# Tuning a nanobody against a Paenibacillus protein

The target is a Paenibacillus protein containing a beta-ketoacyl synthase N-terminal domain. Its site combines strands, a helical stretch and an adjoining loop, mixing hydrophobic and charged side chains.

Target sequence: MYLTFHHAEAALRFEMPWGRITDLIETNRNWTEGIDLLCYCHQTDLETGVNGCAKLRQELGLNEVMPISVGQSGSLSLYNALTLLDWMFNSGTKNHALCVIADSFIPDHMDKQGSYMSMIALIGVSTMAGDYRVESCRKLPGTSVKAGAKSAVEPILKLGLHHPEFTSDPEMEVVTFDAGVFGASQLKLRRT

Starting nanobody: DVQLVESGGGVVQPGGSLRLSCVASGYLFSYLSMGWYRQAPGKEREKVAHISALGTTRYADSAKGRFTISRDESKNTVYLQMNSLRPEDTAAYYCRAILGINVGPYWGQGTLVTVSS

Numbering is sequential along each chain, not by an antibody scheme. All structures and outcomes here are computed, and no binding has been measured. Each step mutates the nanobody and is compared with the current lead, initially the starting design. CDR1, CDR2 and CDR3 are the nanobody's binding loops.

## Step 1. What do Arg96 to Thr and Val103 to Ile do?

Computed binding goes down sharply, and the design stays behind. In the current lead's CDR3, Arg96 forms a salt bridge with target Glu165, while Val103 rests against target Glu9. Threonine cannot supply that charge, a plausible cause, but the variant has no reliable pose and neither mutation is tested alone.

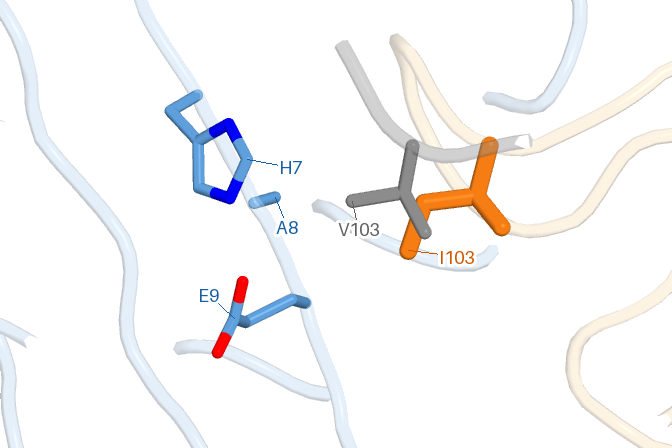
Val103 to Ile near target His7, Ala8 and Glu9, with the old side chain gray, the new one orange and target residues blue. Each close-up shows one of several predicted models, with close polar atoms joined by dashes; a bond that most other predictions lack is treated as absent in the text.

## Step 2. How about Tyr31 to His with Ile98 to Leu?

The predicted effect is strongly negative. Tyr31 in CDR1 lies against target Met119, Glu154, Leu157 and Lys158 and hydrogen bonds to Glu154. Ile98 in CDR3 touches target His163 and Phe166. Histidine's shorter reach may undo the first set of contacts, though no trustworthy pose emerges to show it.

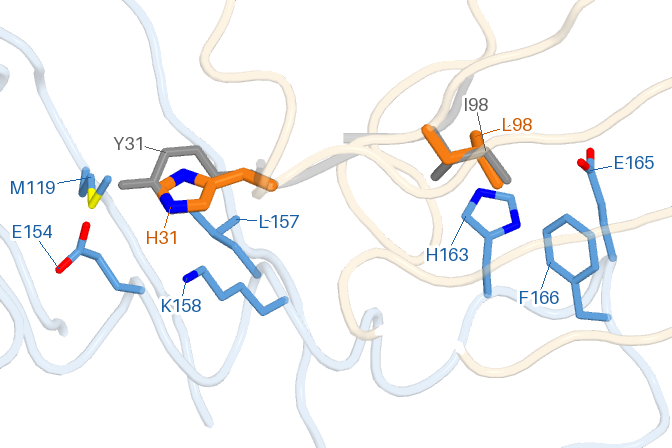
Tyr31 to His and Ile98 to Leu, laid onto the earlier pose, near target Met119, Glu154, Lys158 and Phe166.

## Step 3. What follows from Tyr27 to Gly and Leu99 to Met?

Computed binding holds about steady, so the current lead stays. CDR1 position 27 gives up its packing on target Leu12, Met110 and Met117, and only grazes Met110. In CDR3, Met99 settles against target Ala10, which leucine only brushed, and nanobody Leu28 gains target Ala11. Either the ring contributes little or these gains offset it.

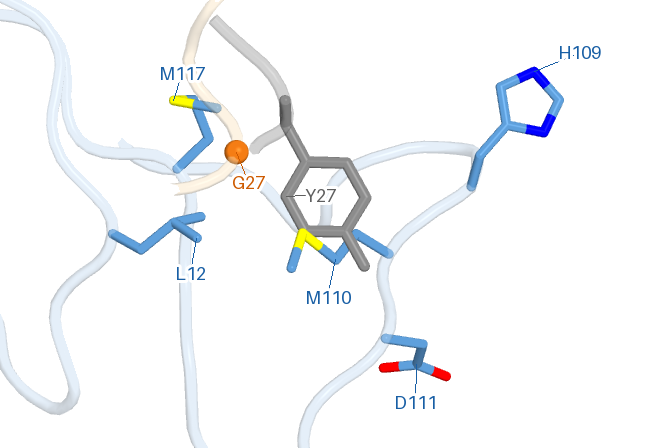
Tyr27 to Gly near target Leu12, Met110 and Met117.

## Step 4. And Arg58 to Asn with Ile101 to Leu?

Computed binding falls a long way, leaving no dependable pose. Arg58 in CDR2 pairs with target Asp169, a salt bridge that neutral asparagine cannot make. Ile101 in CDR3 packs against target Phe5, His7 and Ala8, with a backbone hydrogen bond to Ala8. Leucine branches differently and may fit that strand poorly. Either mutation could be responsible.

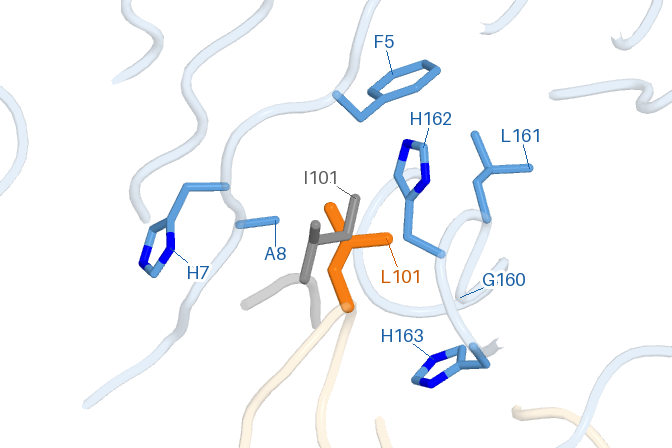
Ile101 to Leu near target Phe5, His7 and Ala8.

## Step 5. What does Ala53 to Gly do?

The predicted effect is neutral, and the mutation is not kept. This CDR2 position trades packing on target Lys158 for a backbone hydrogen bond to it, and nanobody Leu54 gains one too. Nanobody Asn102 leaves target His7 for the backbone of His6, while Ile101's backbone bonds to His7. The exchanges appear to balance.

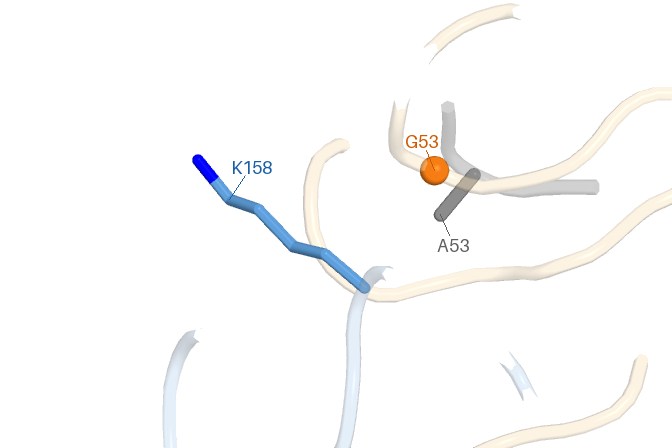
Ala53 to Gly beside target Lys158.

## Step 6. What if Ala53 to Gly comes with Asn102 to Gly?

Computed binding is essentially unchanged, and the current lead remains. In CDR3, Asn102 packs against and hydrogen bonds to target His7, which glycine hardly reaches. Backbone bonds again form from nanobody positions 53 and 54 to target Lys158 and from Ile101 to target His7. Framework Lys47 also bonds to target Glu165's backbone. In this setting, the asparagine seems dispensable.

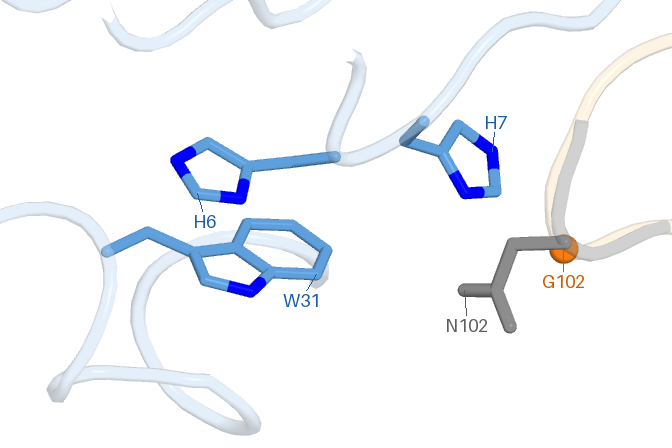
Asn102 to Gly near target His6, His7 and Trp31.

## Step 7. How does Asn102 to Ser fare alone?

The predicted effect is heavily negative, with no convincing pose. Serine may be too short to hold target His7, yet glycine is shorter still and was tolerated. Perhaps glycine's flexibility, or the accompanying Gly53, permits an arrangement unavailable here.

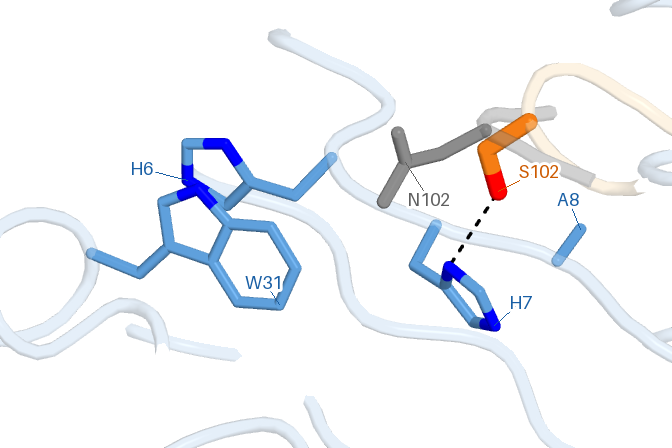
Asn102 to Ser near target His6, His7, Ala8 and Trp31.

## Step 8. What about Ile98 to Leu by itself?

Computed binding barely moves, so Ile98 stays. Leucine keeps target His163 but lets go of Phe166, and nanobody Asn102 loses its hydrogen bond to target His7. This tolerance suggests that the drop in step 2 came from Tyr31 to His, or from the combination.

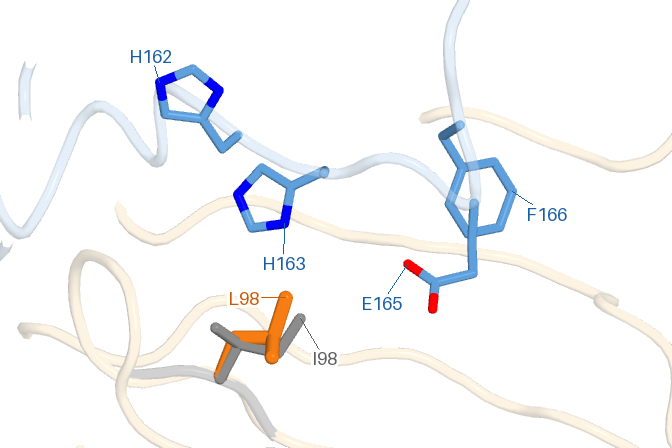
Ile98 to Leu near target His163, Glu165 and Phe166.

## Step 9. What happens with Tyr27 to Phe and Tyr31 to Phe?

Computed binding goes down steeply, and no pose can be trusted. Both CDR1 rings remain but lose their hydroxyls. Since position 27 accepted glycine in step 3, the likelier cause is losing Tyr31's hydrogen bond to target Glu154, although this pair cannot prove it.

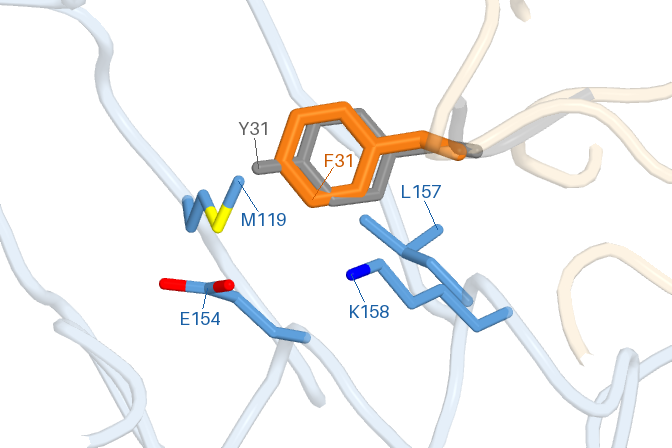
Tyr31 to Phe near target Met119, Glu154, Leu157 and Lys158.

## Step 10. What comes of Ser52 to Trp and Leu99 to Ala?

The predicted effect is positive, and this design becomes the current lead, carrying both mutations forward. Ser52 in CDR2 had no steady contact, whereas tryptophan packs against target Gly160 and Phe166. Ala99, like leucine, only skims the target. Nanobody Lys47 gains a bond to target Glu165's backbone, and Leu54 loses target Leu159. A broad ring covering hydrophobic surface is an appealing explanation, but the two mutations are never separated.

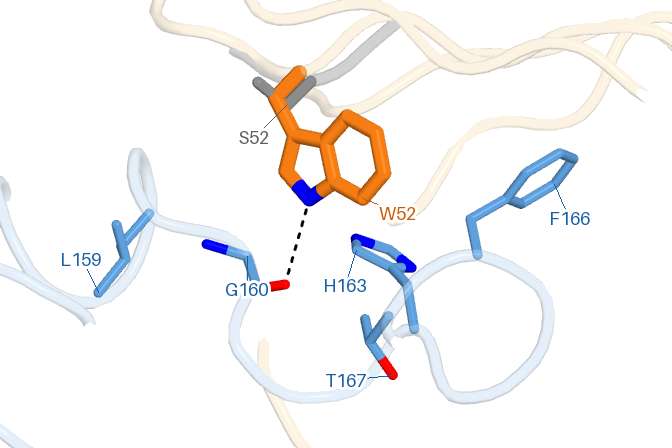
Ser52 to Trp near target Leu159, Gly160 and Phe166.

## Step 11. How do Tyr31 to Ile and Gly100 to Pro fare?

Computed binding drops far below the current lead's, without a credible pose. Isoleucine has neither the ring nor the hydroxyl that Tyr31 offers around target Glu154. Gly100 in CDR3 sits lightly against target Ala8 and Leu157, and proline would restrict the backbone there. Either could be disruptive.

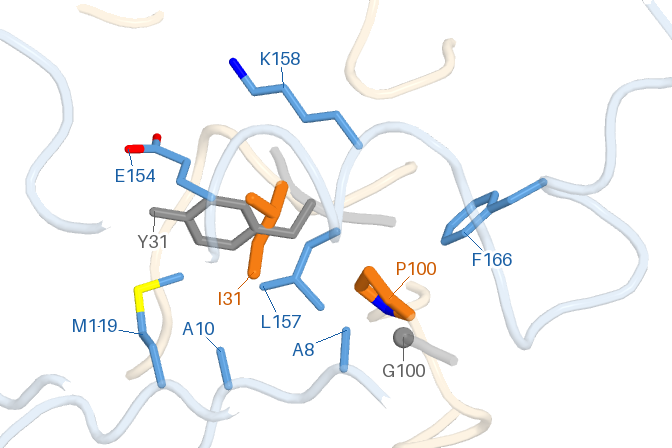
Tyr31 to Ile and Gly100 to Pro near target Ala8, Glu154, Leu157 and Lys158.

## Step 12. What does Ala53 to Leu bring?

The predicted effect is negative, so alanine stays. Leucine still packs on target Lys158, but nanobody Tyr31 loses that residue and picks up target Ala10, while Leu28 gains target Leu12. The extra bulk may displace Tyr31, which would fit the tolerance for glycine here.

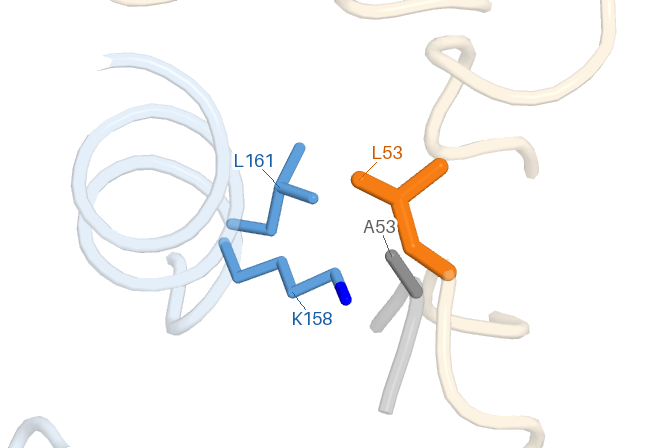
Ala53 to Leu near target Lys158 and Leu161.

## Step 13. And Asn102 to Ala?

Computed binding goes down by a wide margin, and the pose becomes uncertain. Alanine's methyl cannot reproduce asparagine's hydrogen bond to target His7. That bond vanished harmlessly in steps 5, 6 and 8, however, so contacts alone do not explain the result. The shape of CDR3 may matter.

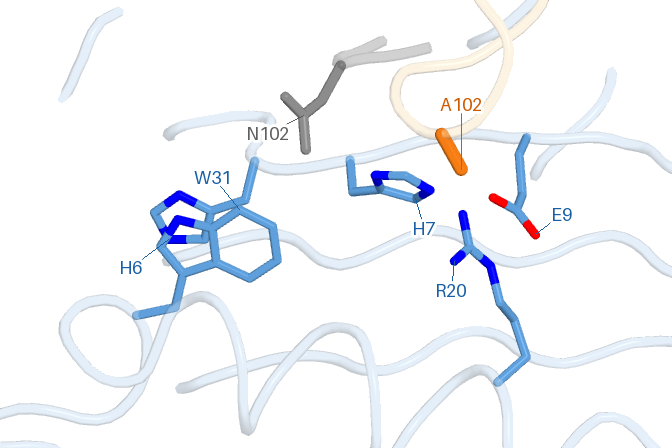
Asn102 to Ala, laid onto the earlier pose, near target His6, His7 and Trp31.

## Step 14. What is the effect of Leu54 to Phe?

Computed binding goes down, and leucine is retained. The new CDR2 ring packs against target Lys158 as leucine did, and framework Tyr37 gains target Phe166. But nanobody Ala53 loses Lys158, and Tyr31 stops packing on target Glu154. The larger side chain seems to unsettle its neighbors on the helix.

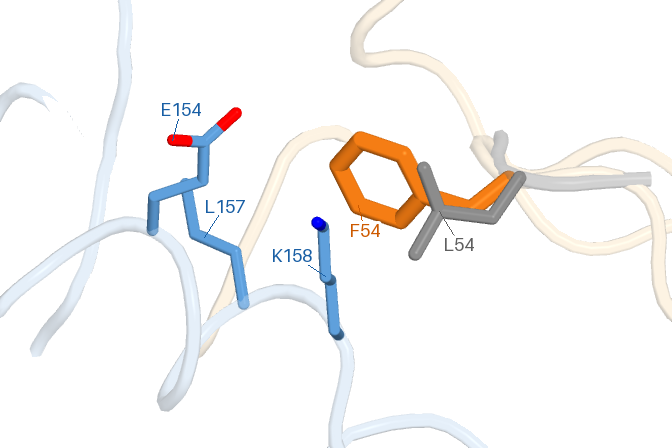
Leu54 to Phe, with the old binder laid onto the new pose, near target Glu154, Leu157 and Lys158.

## Step 15. What happens with Gly100 to Leu?

The predicted effect is severely negative, and no reliable pose remains. Glycine makes only glancing contact with target Ala8 and Leu157, but there may be no room for a side chain, or the loop may need glycine's backbone freedom. Proline could have done similar harm in step 11.

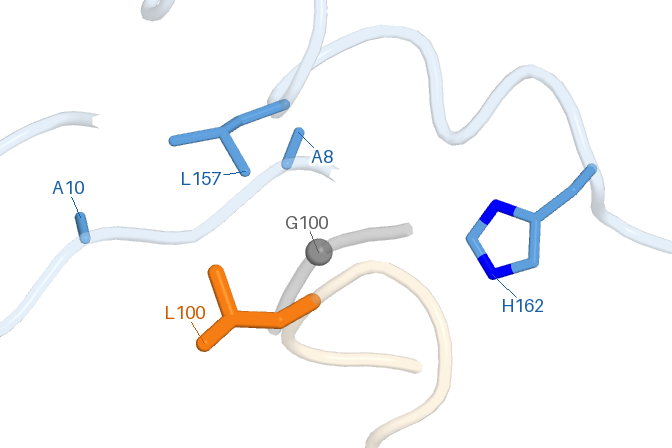
Gly100 to Leu near target Ala8, Ala10, Leu157 and His162.

## Step 16. How does Tyr27 to Val compare?

Computed binding stays about level, and the current lead is kept. Tyr27 rests on target Leu12 in that design, while valine makes no lasting contact. Nanobody Leu28 gains target Ala11 and Leu12, and Tyr31 gains target Ala10. As in step 3, neighbors seem able to cover for the ring.

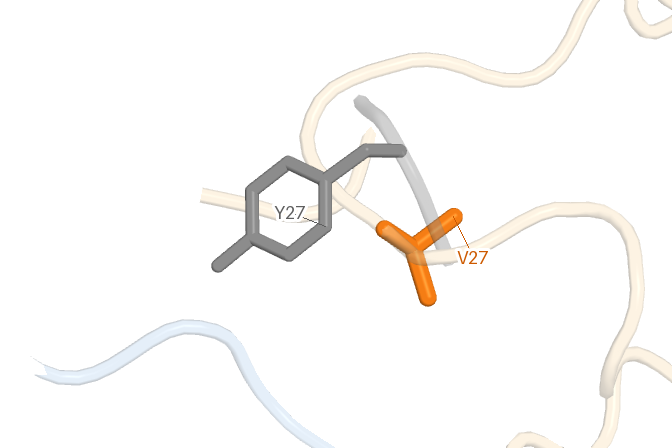
Tyr27 to Val, with the old binder laid onto the new pose and no target residue close enough to draw.

## Step 17. What about Ala53 to Asp?

The predicted effect is negative, and the mutation is dropped. Aspartate forms a salt bridge with target Lys158, but the pose shifts. Nanobody Ser33, Trp52, Asp53 and Ile98 now contact target Leu161, while Tyr31 and Leu54 lose their packing on Lys158. The new charge pair apparently fails to repay that loss.

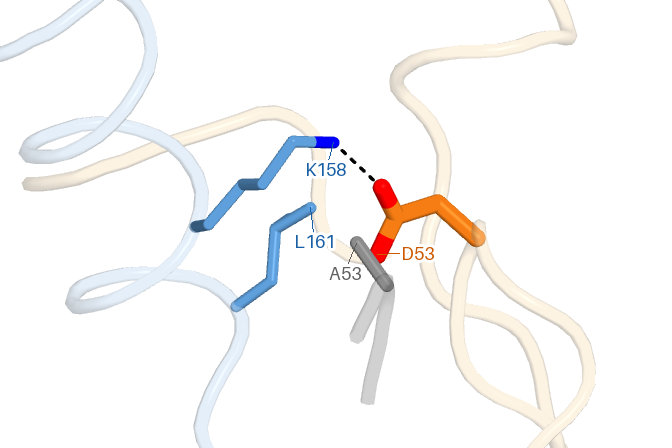
Ala53 to Asp near target Lys158 and Leu161.

## Step 18. What does His50 to Met do?

Computed binding goes up, and the variant becomes the current lead. His50 in CDR2 packs against target Phe166, and methionine keeps that contact while adding Glu165. Its flexible, nonpolar chain probably follows this surface better than a rigid, polar ring.

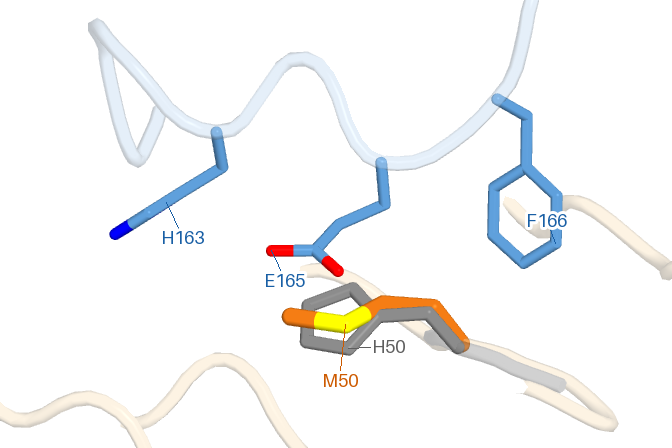
His50 to Met near target His163, Glu165 and Phe166.

## What this target wants

The best design overall carries His50 to Met, Ser52 to Trp and Leu99 to Ala. Its predicted binding exceeds the starting design's, with moderate confidence in the modelled interface.

Final nanobody: DVQLVESGGGVVQPGGSLRLSCVASGYLFSYLSMGWYRQAPGKEREKVAMIWALGTTRYADSAKGRFTISRDESKNTVYLQMNSLRPEDTAAYYCRAIAGINVGPYWGQGTLVTVSS

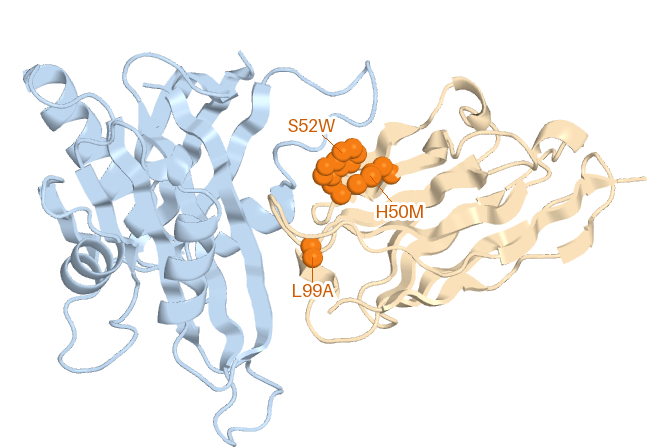
The final complex, with the target pale blue, the nanobody pale orange and side chains that differ from the start as orange spheres.

At the target's loop, the predictions favor nonpolar packing around Phe166, most clearly from nanobody Met50. Trp52 with Ala99 is favored as a pair, although tryptophan's contacts are not evident in the final model. Nanobody Arg96 and Arg58 complement target Glu165 and Asp169 and appear worth keeping, though neither is changed alone.

At the helix, the predictions favor nanobody Tyr31, whose ring packs and whose hydroxyl can reach target Glu154, with the caveat that every replacement comes with a second mutation. Beside target Lys158, they favor alanine or glycine at nanobody position 53 and leucine over phenylalanine at 54. Added bulk or negative charge at 53 is best avoided.

Along the target strand from Phe5 to Ala8, they favor keeping nanobody Gly100, Asn102 and, less certainly, the hydrophobic Ile101. Leucine at 100 and serine or alanine at 102 are strongly disfavored. Nanobody position 27 is more forgiving, and 98 accepts leucine. Throughout, the predictions favor new contacts that leave the existing packing on the helix intact.